Biochemist: The target is a DUF504 domain-containing protein from Bacteroidota, possibly just one domain of it.

Target sequence: MTNATNVKPAPIEKENISGLKFPDIDVLRSKDDVKARFLDLERALKLGNLEHNKIKIVFEDSEGLKQVDTTVWGVTDKRVILKQGVVIPIHRIHEVGV

Starting minibinder: GYVEVRWIKISKKDPKYLYVSIYIPETRAQITLEASVDVEKGEVLKFDNPPEELPKEGEIRKAIKENMPEIYEKAKEFAKEYKEKLNQ

Folding the sequences together gives this model.
């Protein structure tokens, strides 16, 4: 089995996210990709909850790629809000699976 | 603070869940509240994400908490209307 860098993010439970450290640099480079990510988050909020499905979020803290599968409760201009008040800064999100 | 209820729907996949979409203009936050519902009785049983479980950021939790009675009444009205349509 090959270890492709962005294919195998480390799974993490949402309860363990609040202790992570996030650099200020956006993991995405282009303005178009940044816009697309935000639109994906809005769609995931609308469609994922209506289907009562967990949403996959791939993000990167200071240690590396991580993945959480959870319910998304909200989106602001800077953060994704998960259950129990857990947040992920949007600029550290690579991918939102809907 | 002021909240805008944008839509209310019952899940097609699992109709024991009702969702309320909230927009908070002051912070541009989009929040989805989830409630358990009995569609045959047209009743809202409880909200699964009460305001206390929202982030400590004061505007979001405070705005939802202040408006929770109105949000609950709109959800109850929706559930009753949904039941009536099922019986048609």
């Amino acid at each position: 089995m090959t270890n492709a860098t962005n294919v195998k993010p480390a799974p993490i439970e949402k309860e363990n996210i609040s202790g992570l450290k996030f650099p200020d640099i956006d993991v995405l480079r282009s303005k178009d990709d940044v816009k697309a990510r935000f639109l994906d988050l809005e769609r995931a909020l609308k469609l994922g909850n209506l289907e009562h499905n967990k949403i996959k979020i791939v993000f990167e803290d200071s240690e590396g790629l991580k993945q959480v599968d959870t319910t998304v409760w909200g989106v602001t201009d800077k953060r994704v809000i998960l259950k129990q008040g857990v947040v992920i800064p949007i600029h550290r999100i690579h991918e939102v699976g809907v | 603070g002021y909240v805008e209820v944008r839509w209310i729907k019952i899940s097609k996949k699992d109709p024991k869940y009702l969702y309320v979409s909230i927009y908070i203009p002051e912070t541009r936050a989009q929040i989805t509240l989830e409630a358990s519902v009995d569609v045959e009785k047209g009743e809202v049983l409880k909200f699964d994400n009460p305001p206390e479980e929202l982030p400590k950021e004061g505007e979001i939790r405070k705005a939802i908490k202040e408006n929770m009675p109105e949000i609950y009444e709109k959800a109850k009205e929706f559930a009753k209307e949904y039941k009536e349509k099922l019986n048609q």

Structural biologist: Every structure and outcome here is computed rather than measured, so any statement about binding is a prediction from a modeled interface.

Biochemist: The first step changes the binder's aspartate 14 to glutamate and glutamate 57 to lysine. What happens?

Structural biologist: The pair is strongly disfavored by the calculation, and no reliable bound arrangement emerges. In the parent, here the starting design, Asp14 has no lasting target contact, while Glu57 forms a salt bridge with the target's Arg79. Lysine would put positive charge beside positive charge, a plausible cause, though neither edit is tested alone.

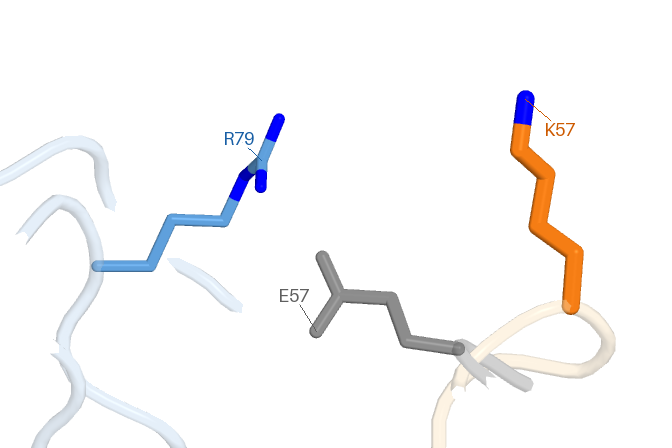
Glutamate 57 to lysine near the target's Arg79, with the old side chain in gray, the new one in orange and target residues in blue. These views use one predicted model apiece and draw its polar contacts as dashes; the text follows the consensus of the predictions, so the two can differ.

Biochemist: What about asparagine 49 to glutamine with leucine 54 to phenylalanine?

Structural biologist: This is favored by the calculation and becomes the parent. Both binder loop positions rest against the target's Trp73, before and after. Phenylalanine may offer the tryptophan ring a broader nonpolar surface, but the longer glutamine could also contribute.

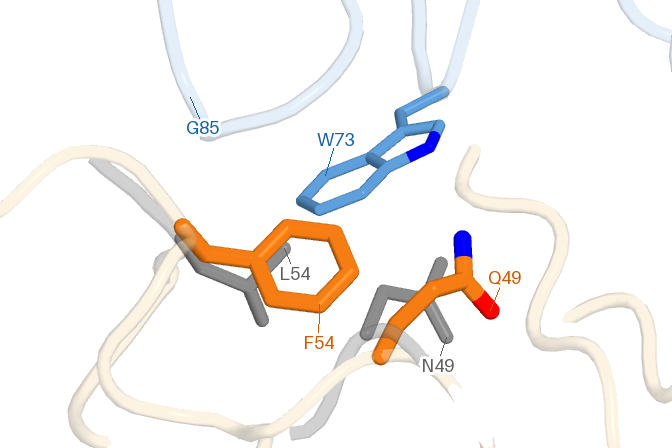
Leucine 54 to phenylalanine and asparagine 49 to glutamine, with the target's Trp73 and Gly85.

Biochemist: And glutamate 53 to arginine, in the same loop?

Structural biologist: The calculation heavily disfavors it, finding no dependable pose. The binder's Glu53 lies against the target's Trp73 and Gln84 and makes a backbone hydrogen bond with Gly85. A longer side chain of opposite charge may fit this spot poorly.

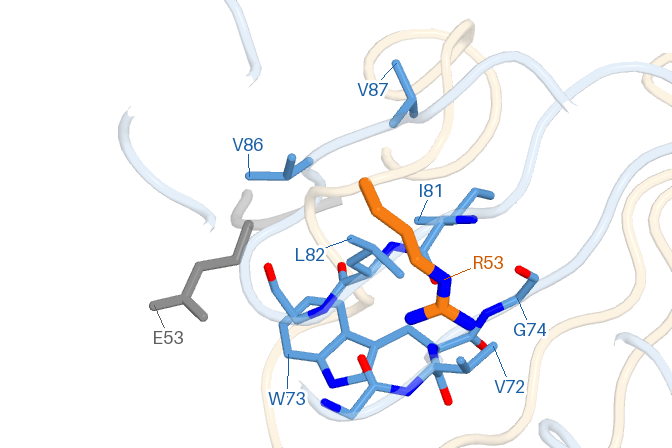
Glutamate 53 to arginine, laid onto the parent's pose, near target residues including Trp73, Ile81 and Lys83.

Biochemist: How do tyrosine 17 to threonine and tyrosine 19 to leucine fare?

Structural biologist: They are disfavored by the calculation. On the binder's second strand, Thr17 still meets the target's His52, and Leu19 still meets its Asn49 and Leu50. But leucine has no hydroxyl, and Tyr19's hydrogen bond to the Asn49 backbone disappears. The binder's Thr32 gains a hydrogen bond to that asparagine, while Glu34 loses one to His52. Either smaller side chain could be responsible.

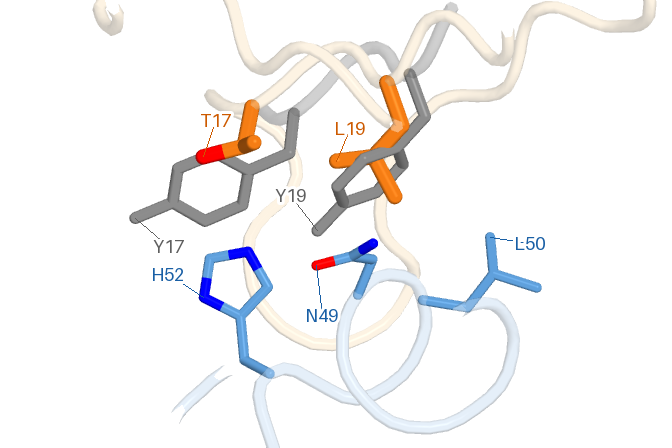
Tyrosine 19 to leucine and tyrosine 17 to threonine, with the target's Asn49, Leu50 and His52.

Biochemist: What does alanine 29 to serine do?

Structural biologist: It is sharply disfavored, leaving the calculation without a trustworthy complex. Ala29, on the binder's third strand, sits against the target's Thr76. An added hydroxyl might be costly to bury there, although that contact alone hardly explains so large an effect.

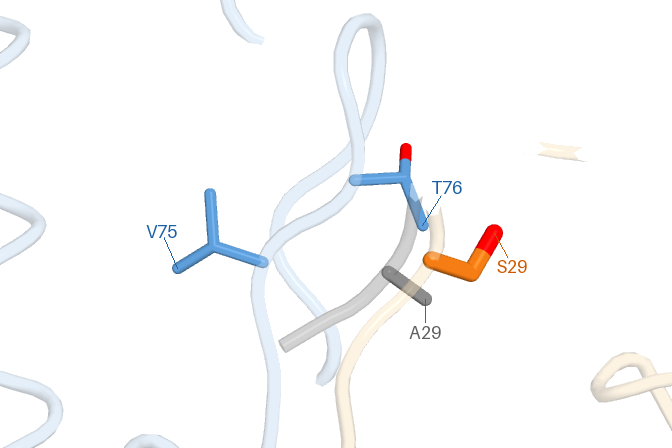
Alanine 29 to serine, beside the target's Val75 and Thr76.

Biochemist: Suppose glutamate 53 to tyrosine comes with phenylalanine 54 to leucine.

Structural biologist: That combination is strongly disfavored by the calculation. The binder's Tyr53 keeps the contact with the target's Gln84 and the backbone bond to Gly85, but neither edited position now holds against Trp73. Uncovering that tryptophan probably matters, though the blame cannot be divided.

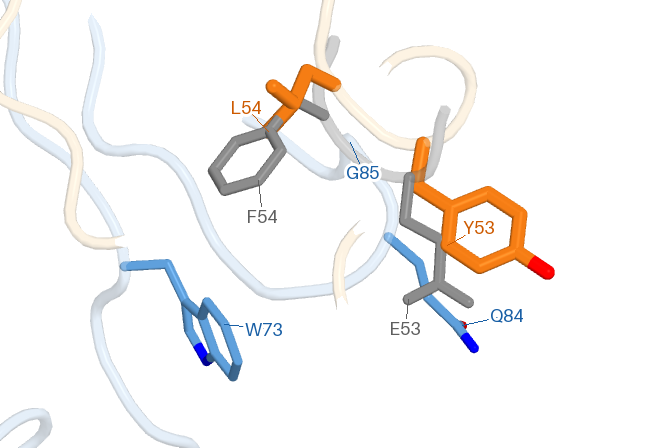
Glutamate 53 to tyrosine and phenylalanine 54 to leucine, with the target's Trp73, Gln84 and Gly85.

Biochemist: What comes of threonine 27 to alanine?

Structural biologist: The calculation favors it, so it is carried forward. In a binder loop, Thr27 only grazes the target's Thr76 and Asp77, and alanine just brushes Thr76. The gains lie elsewhere: the binder's Arg28 makes a backbone hydrogen bond with Asp77, Ser11 bonds to the target's Leu50 backbone, and Trp7 meets its Lys46. Perhaps the smaller side chain lets the neighboring strand settle against the target.

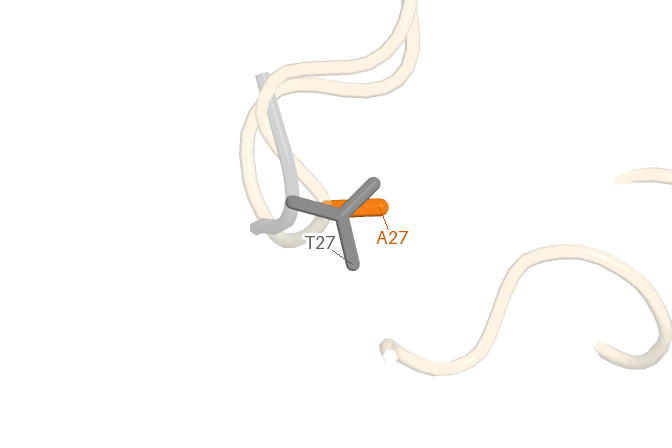
Threonine 27 to alanine, with no target residue close enough to be drawn.

Biochemist: And tryptophan 7 to arginine, together with alanine 79 to valine?

Structural biologist: These are favored by the calculation, and both enter the parent. The contacts explain this poorly. On the binder's first strand, Arg7 replaces packing against the target's Lys46 with a nearby like charge, while binder helix position 79 has no steady target contact with either side chain. The binder's Gln30 does gain packing and a hydrogen bond with the target's Glu42, leaving Leu45. The effect may be indirect, and neither edit can take the credit alone.

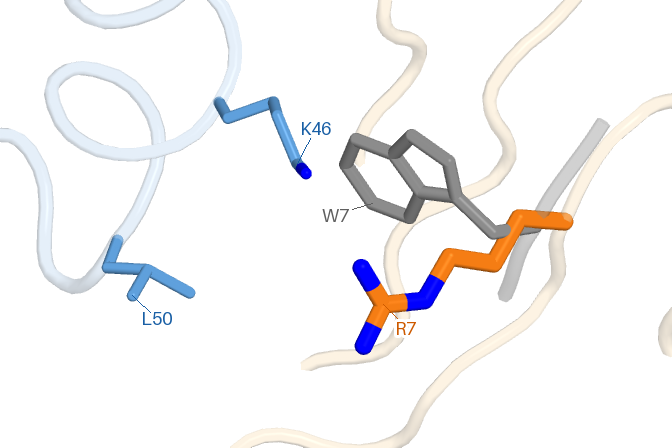
Tryptophan 7 to arginine, near the target's Lys46 and Leu50.

Biochemist: How is tyrosine 19 to glutamate received?

Structural biologist: It is disfavored by a wide margin. The binder's Glu19 still hydrogen bonds to the target's Asn49 backbone and touches Leu50, but no longer packs against Asn49. Packing also drops away at binder positions 30, 32 and 53. The hydrogen bond seems insufficient without the ring, and a charge beside leucine may add a penalty.

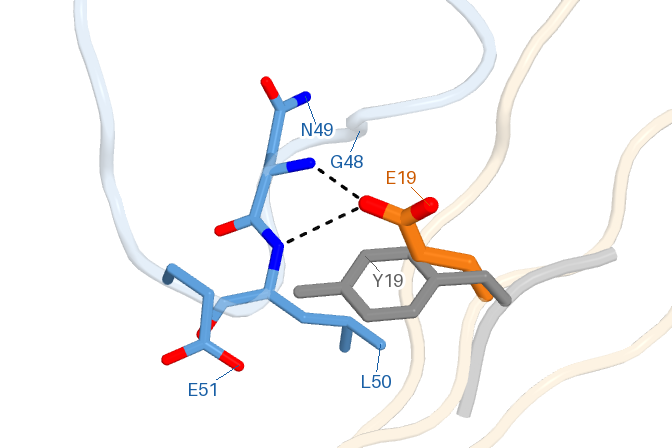
Tyrosine 19 to glutamate, with the target's Gly48, Asn49, Leu50 and Glu51.

Biochemist: What about tyrosine 19 to leucine with glutamate 53 to isoleucine?

Structural biologist: The calculation strongly disfavors them. Both new side chains keep their packing partners, but the binder loses hydrogen bonds from position 19 to the target's Asn49 and from position 53 to its Gly85. The latter joins two backbones, so branched isoleucine may be altering the loop's shape. Greasy contact alone appears not to suffice.

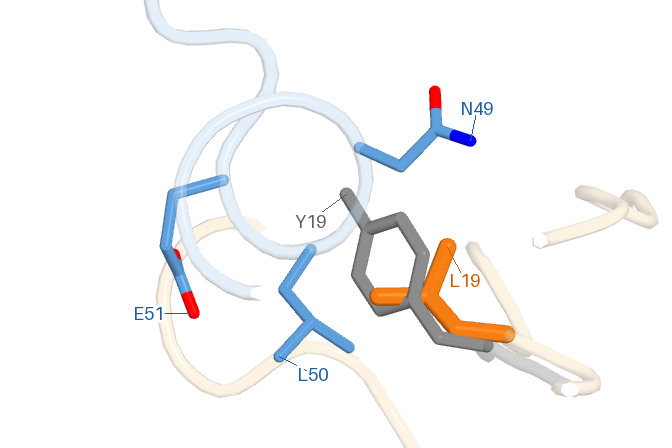
Tyrosine 19 to leucine, with the target's Asn49, Leu50 and Glu51.

Biochemist: And phenylalanine 54 to leucine with valine 79 to alanine?

Structural biologist: Restoring these two starting residues is heavily disfavored by the calculation. The binder's Leu54 leaves the target's Trp73 and only skims Gly85, and its neighbor Glu53 loses Trp73 too. That supports a role for phenylalanine, although position 79, still without a steady target contact, could matter through the binder's own fold.

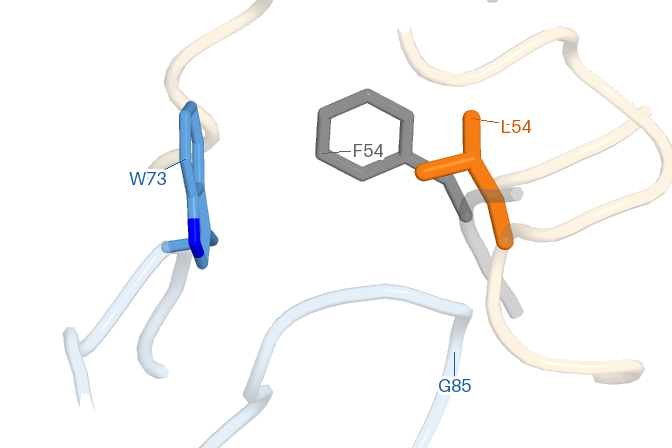
Phenylalanine 54 to leucine, with the target's Trp73 and Gly85.

Biochemist: Where do threonine 32 to arginine and glutamate 53 to alanine lead?

Structural biologist: To a design the calculation disfavors. On the binder's third strand, Arg32 keeps the backbone bond to the target's Trp73 and the contact with Leu45, but loses threonine's packing and hydrogen bond with Asn49. The binder's Ala53 keeps Trp73 and the Gly85 bond but loses Gln84. The backbone pairing survives, so the cost probably lies in side-chain fit.

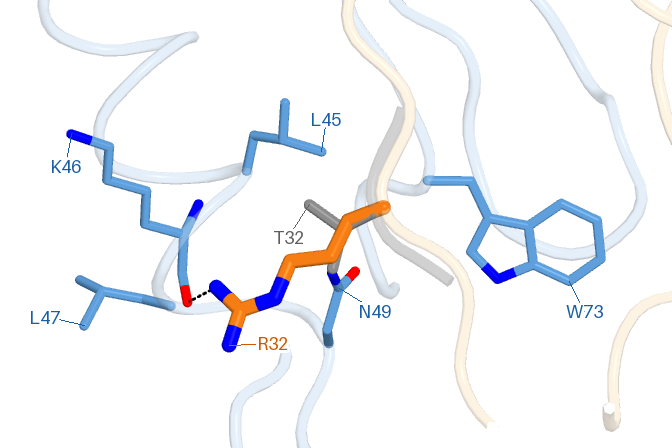
Threonine 32 to arginine, near the target's Leu45, Lys46, Asn49 and Trp73.

Biochemist: What of isoleucine 31 to leucine and isoleucine 60 to tyrosine?

Structural biologist: Together they are disfavored by the calculation. Binder strand position 31 stays in only faint contact, while Tyr60, on the helix, now presses on the target's Thr76 and Ile81. The binder's Lys9 also gains a salt bridge with the target's Glu51. However, Tyr19 loses its hold on the target's Asn49, and Gln30 its packing on Glu42. Added bulk may be trading away more useful contacts.

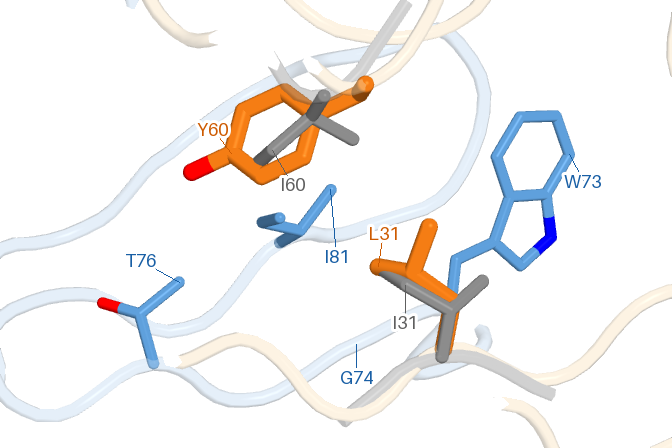
Isoleucine 31 to leucine and isoleucine 60 to tyrosine, with the target's Trp73, Gly74, Thr76 and Ile81.

Biochemist: Does aspartate 14 to arginine change anything?

Structural biologist: It is neither favored nor disfavored, and the parent stays. From its loop, the binder's Arg14 reaches the target's His52, where aspartate has no steady contact, while Thr32 loses packing on the target's Asn49. The two changes may roughly cancel.

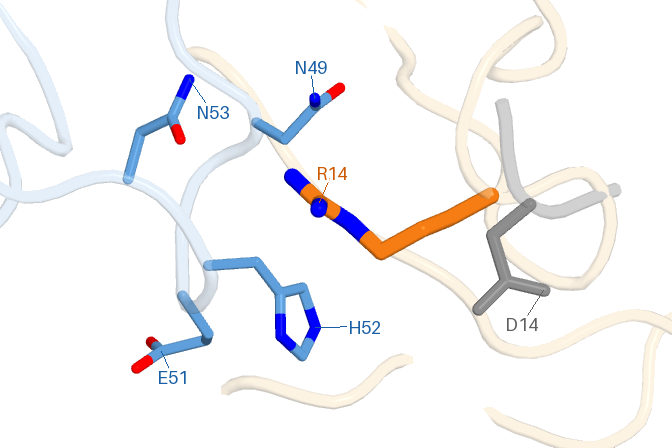
Aspartate 14 to arginine, with the target's Asn49, Glu51, His52 and Asn53.

Biochemist: How about glutamine 30 to methionine with glutamate 34 to histidine?

Structural biologist: The calculation disfavors this pair of third-strand edits. The binder's Met30 keeps the backbone bond to the target's Val75 but loses Glu42, to which methionine cannot donate a side-chain hydrogen bond. His34 bonds to the target's Asn49 instead of His52, which the binder's Tyr19 picks up. Losing either original polar pairing could explain the result.

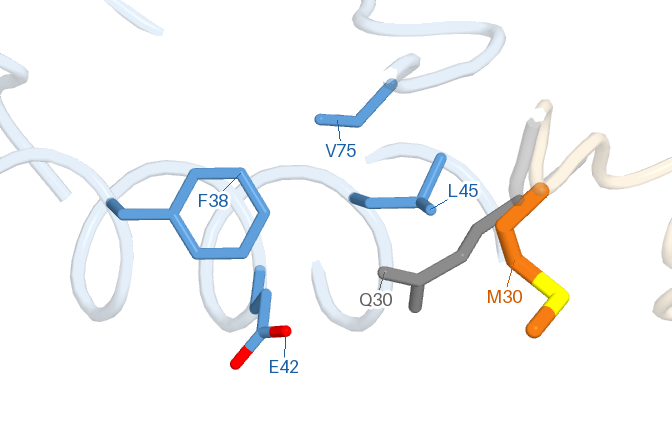
Glutamine 30 to methionine, with the target's Phe38, Glu42, Leu45 and Val75.

Biochemist: And isoleucine 31 to tyrosine with proline 55 to methionine?

Structural biologist: They are strongly disfavored by the calculation, and the binder shifts on the target. Tyr31 packs against the target's Trp73 and Gly74, which isoleucine only brushes, while Met55 gives up proline's contacts with Ile81 and Gly85. The binder's Tyr19 also comes off the target's Asn49. The larger ring may act as a wedge, or the loop may need proline's rigidity.

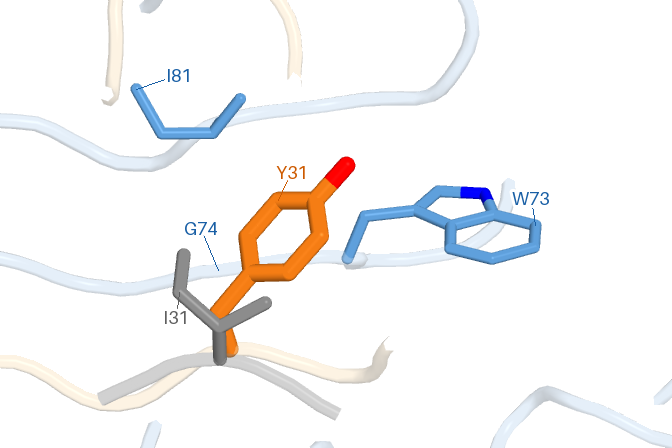
Isoleucine 31 to tyrosine, with the target's Trp73, Gly74 and Ile81.

Biochemist: Which design comes out best overall?

Structural biologist: The one carrying tryptophan 7 to arginine, threonine 27 to alanine, asparagine 49 to glutamine, leucine 54 to phenylalanine and alanine 79 to valine. The calculation strongly favors it over the start and predicts its interface with confidence.

Final sequence: GYVEVRRIKISKKDPKYLYVSIYIPEARAQITLEASVDVEKGEVLKFDQPPEEFPKEGEIRKAIKENMPEIYEKAKEFVKEYKEKLNQ

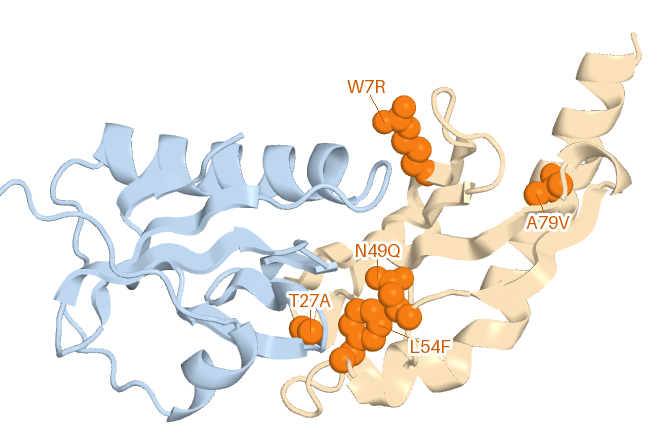
The whole final complex, with the target in pale blue, the binder in pale orange and side chains that differ from the start as orange spheres.

Biochemist: So what does this target want from a binder?

Structural biologist: The predictions favor a strand whose backbone pairs with the target's Asp77, Val75 and Trp73, here through binder positions 28, 30 and 32. Along it, they favor polar side chains matched to their partners: Arg28 in a salt bridge with the target's Asp77, Gln30 with Glu42, Thr32 with Asn49 and Glu34 with His52. Small alanines suit binder positions 27 and 29.

The target's Trp73 is best covered by a loop bearing Gln49, Glu53 and aromatic Phe54, with Pro55 resting on the target's Ile81 and Gly85. Beside the target's Asn49 and Leu50, the binder's Tyr19 supplies both a ring and a hydrogen bond. Several of these preferences rest on paired edits and remain tentative, and the parts played by the binder's Arg7 and Val79 are unexplained.

The predictions argue against serine at binder position 29, arginine at 53 and glutamate at 19, each disfavored on its own. Less certainly, they warn against lysine facing the target's Arg79, shrinking the binder's Phe54, and adding bulk at its positions 31 and 60 at the expense of established contacts.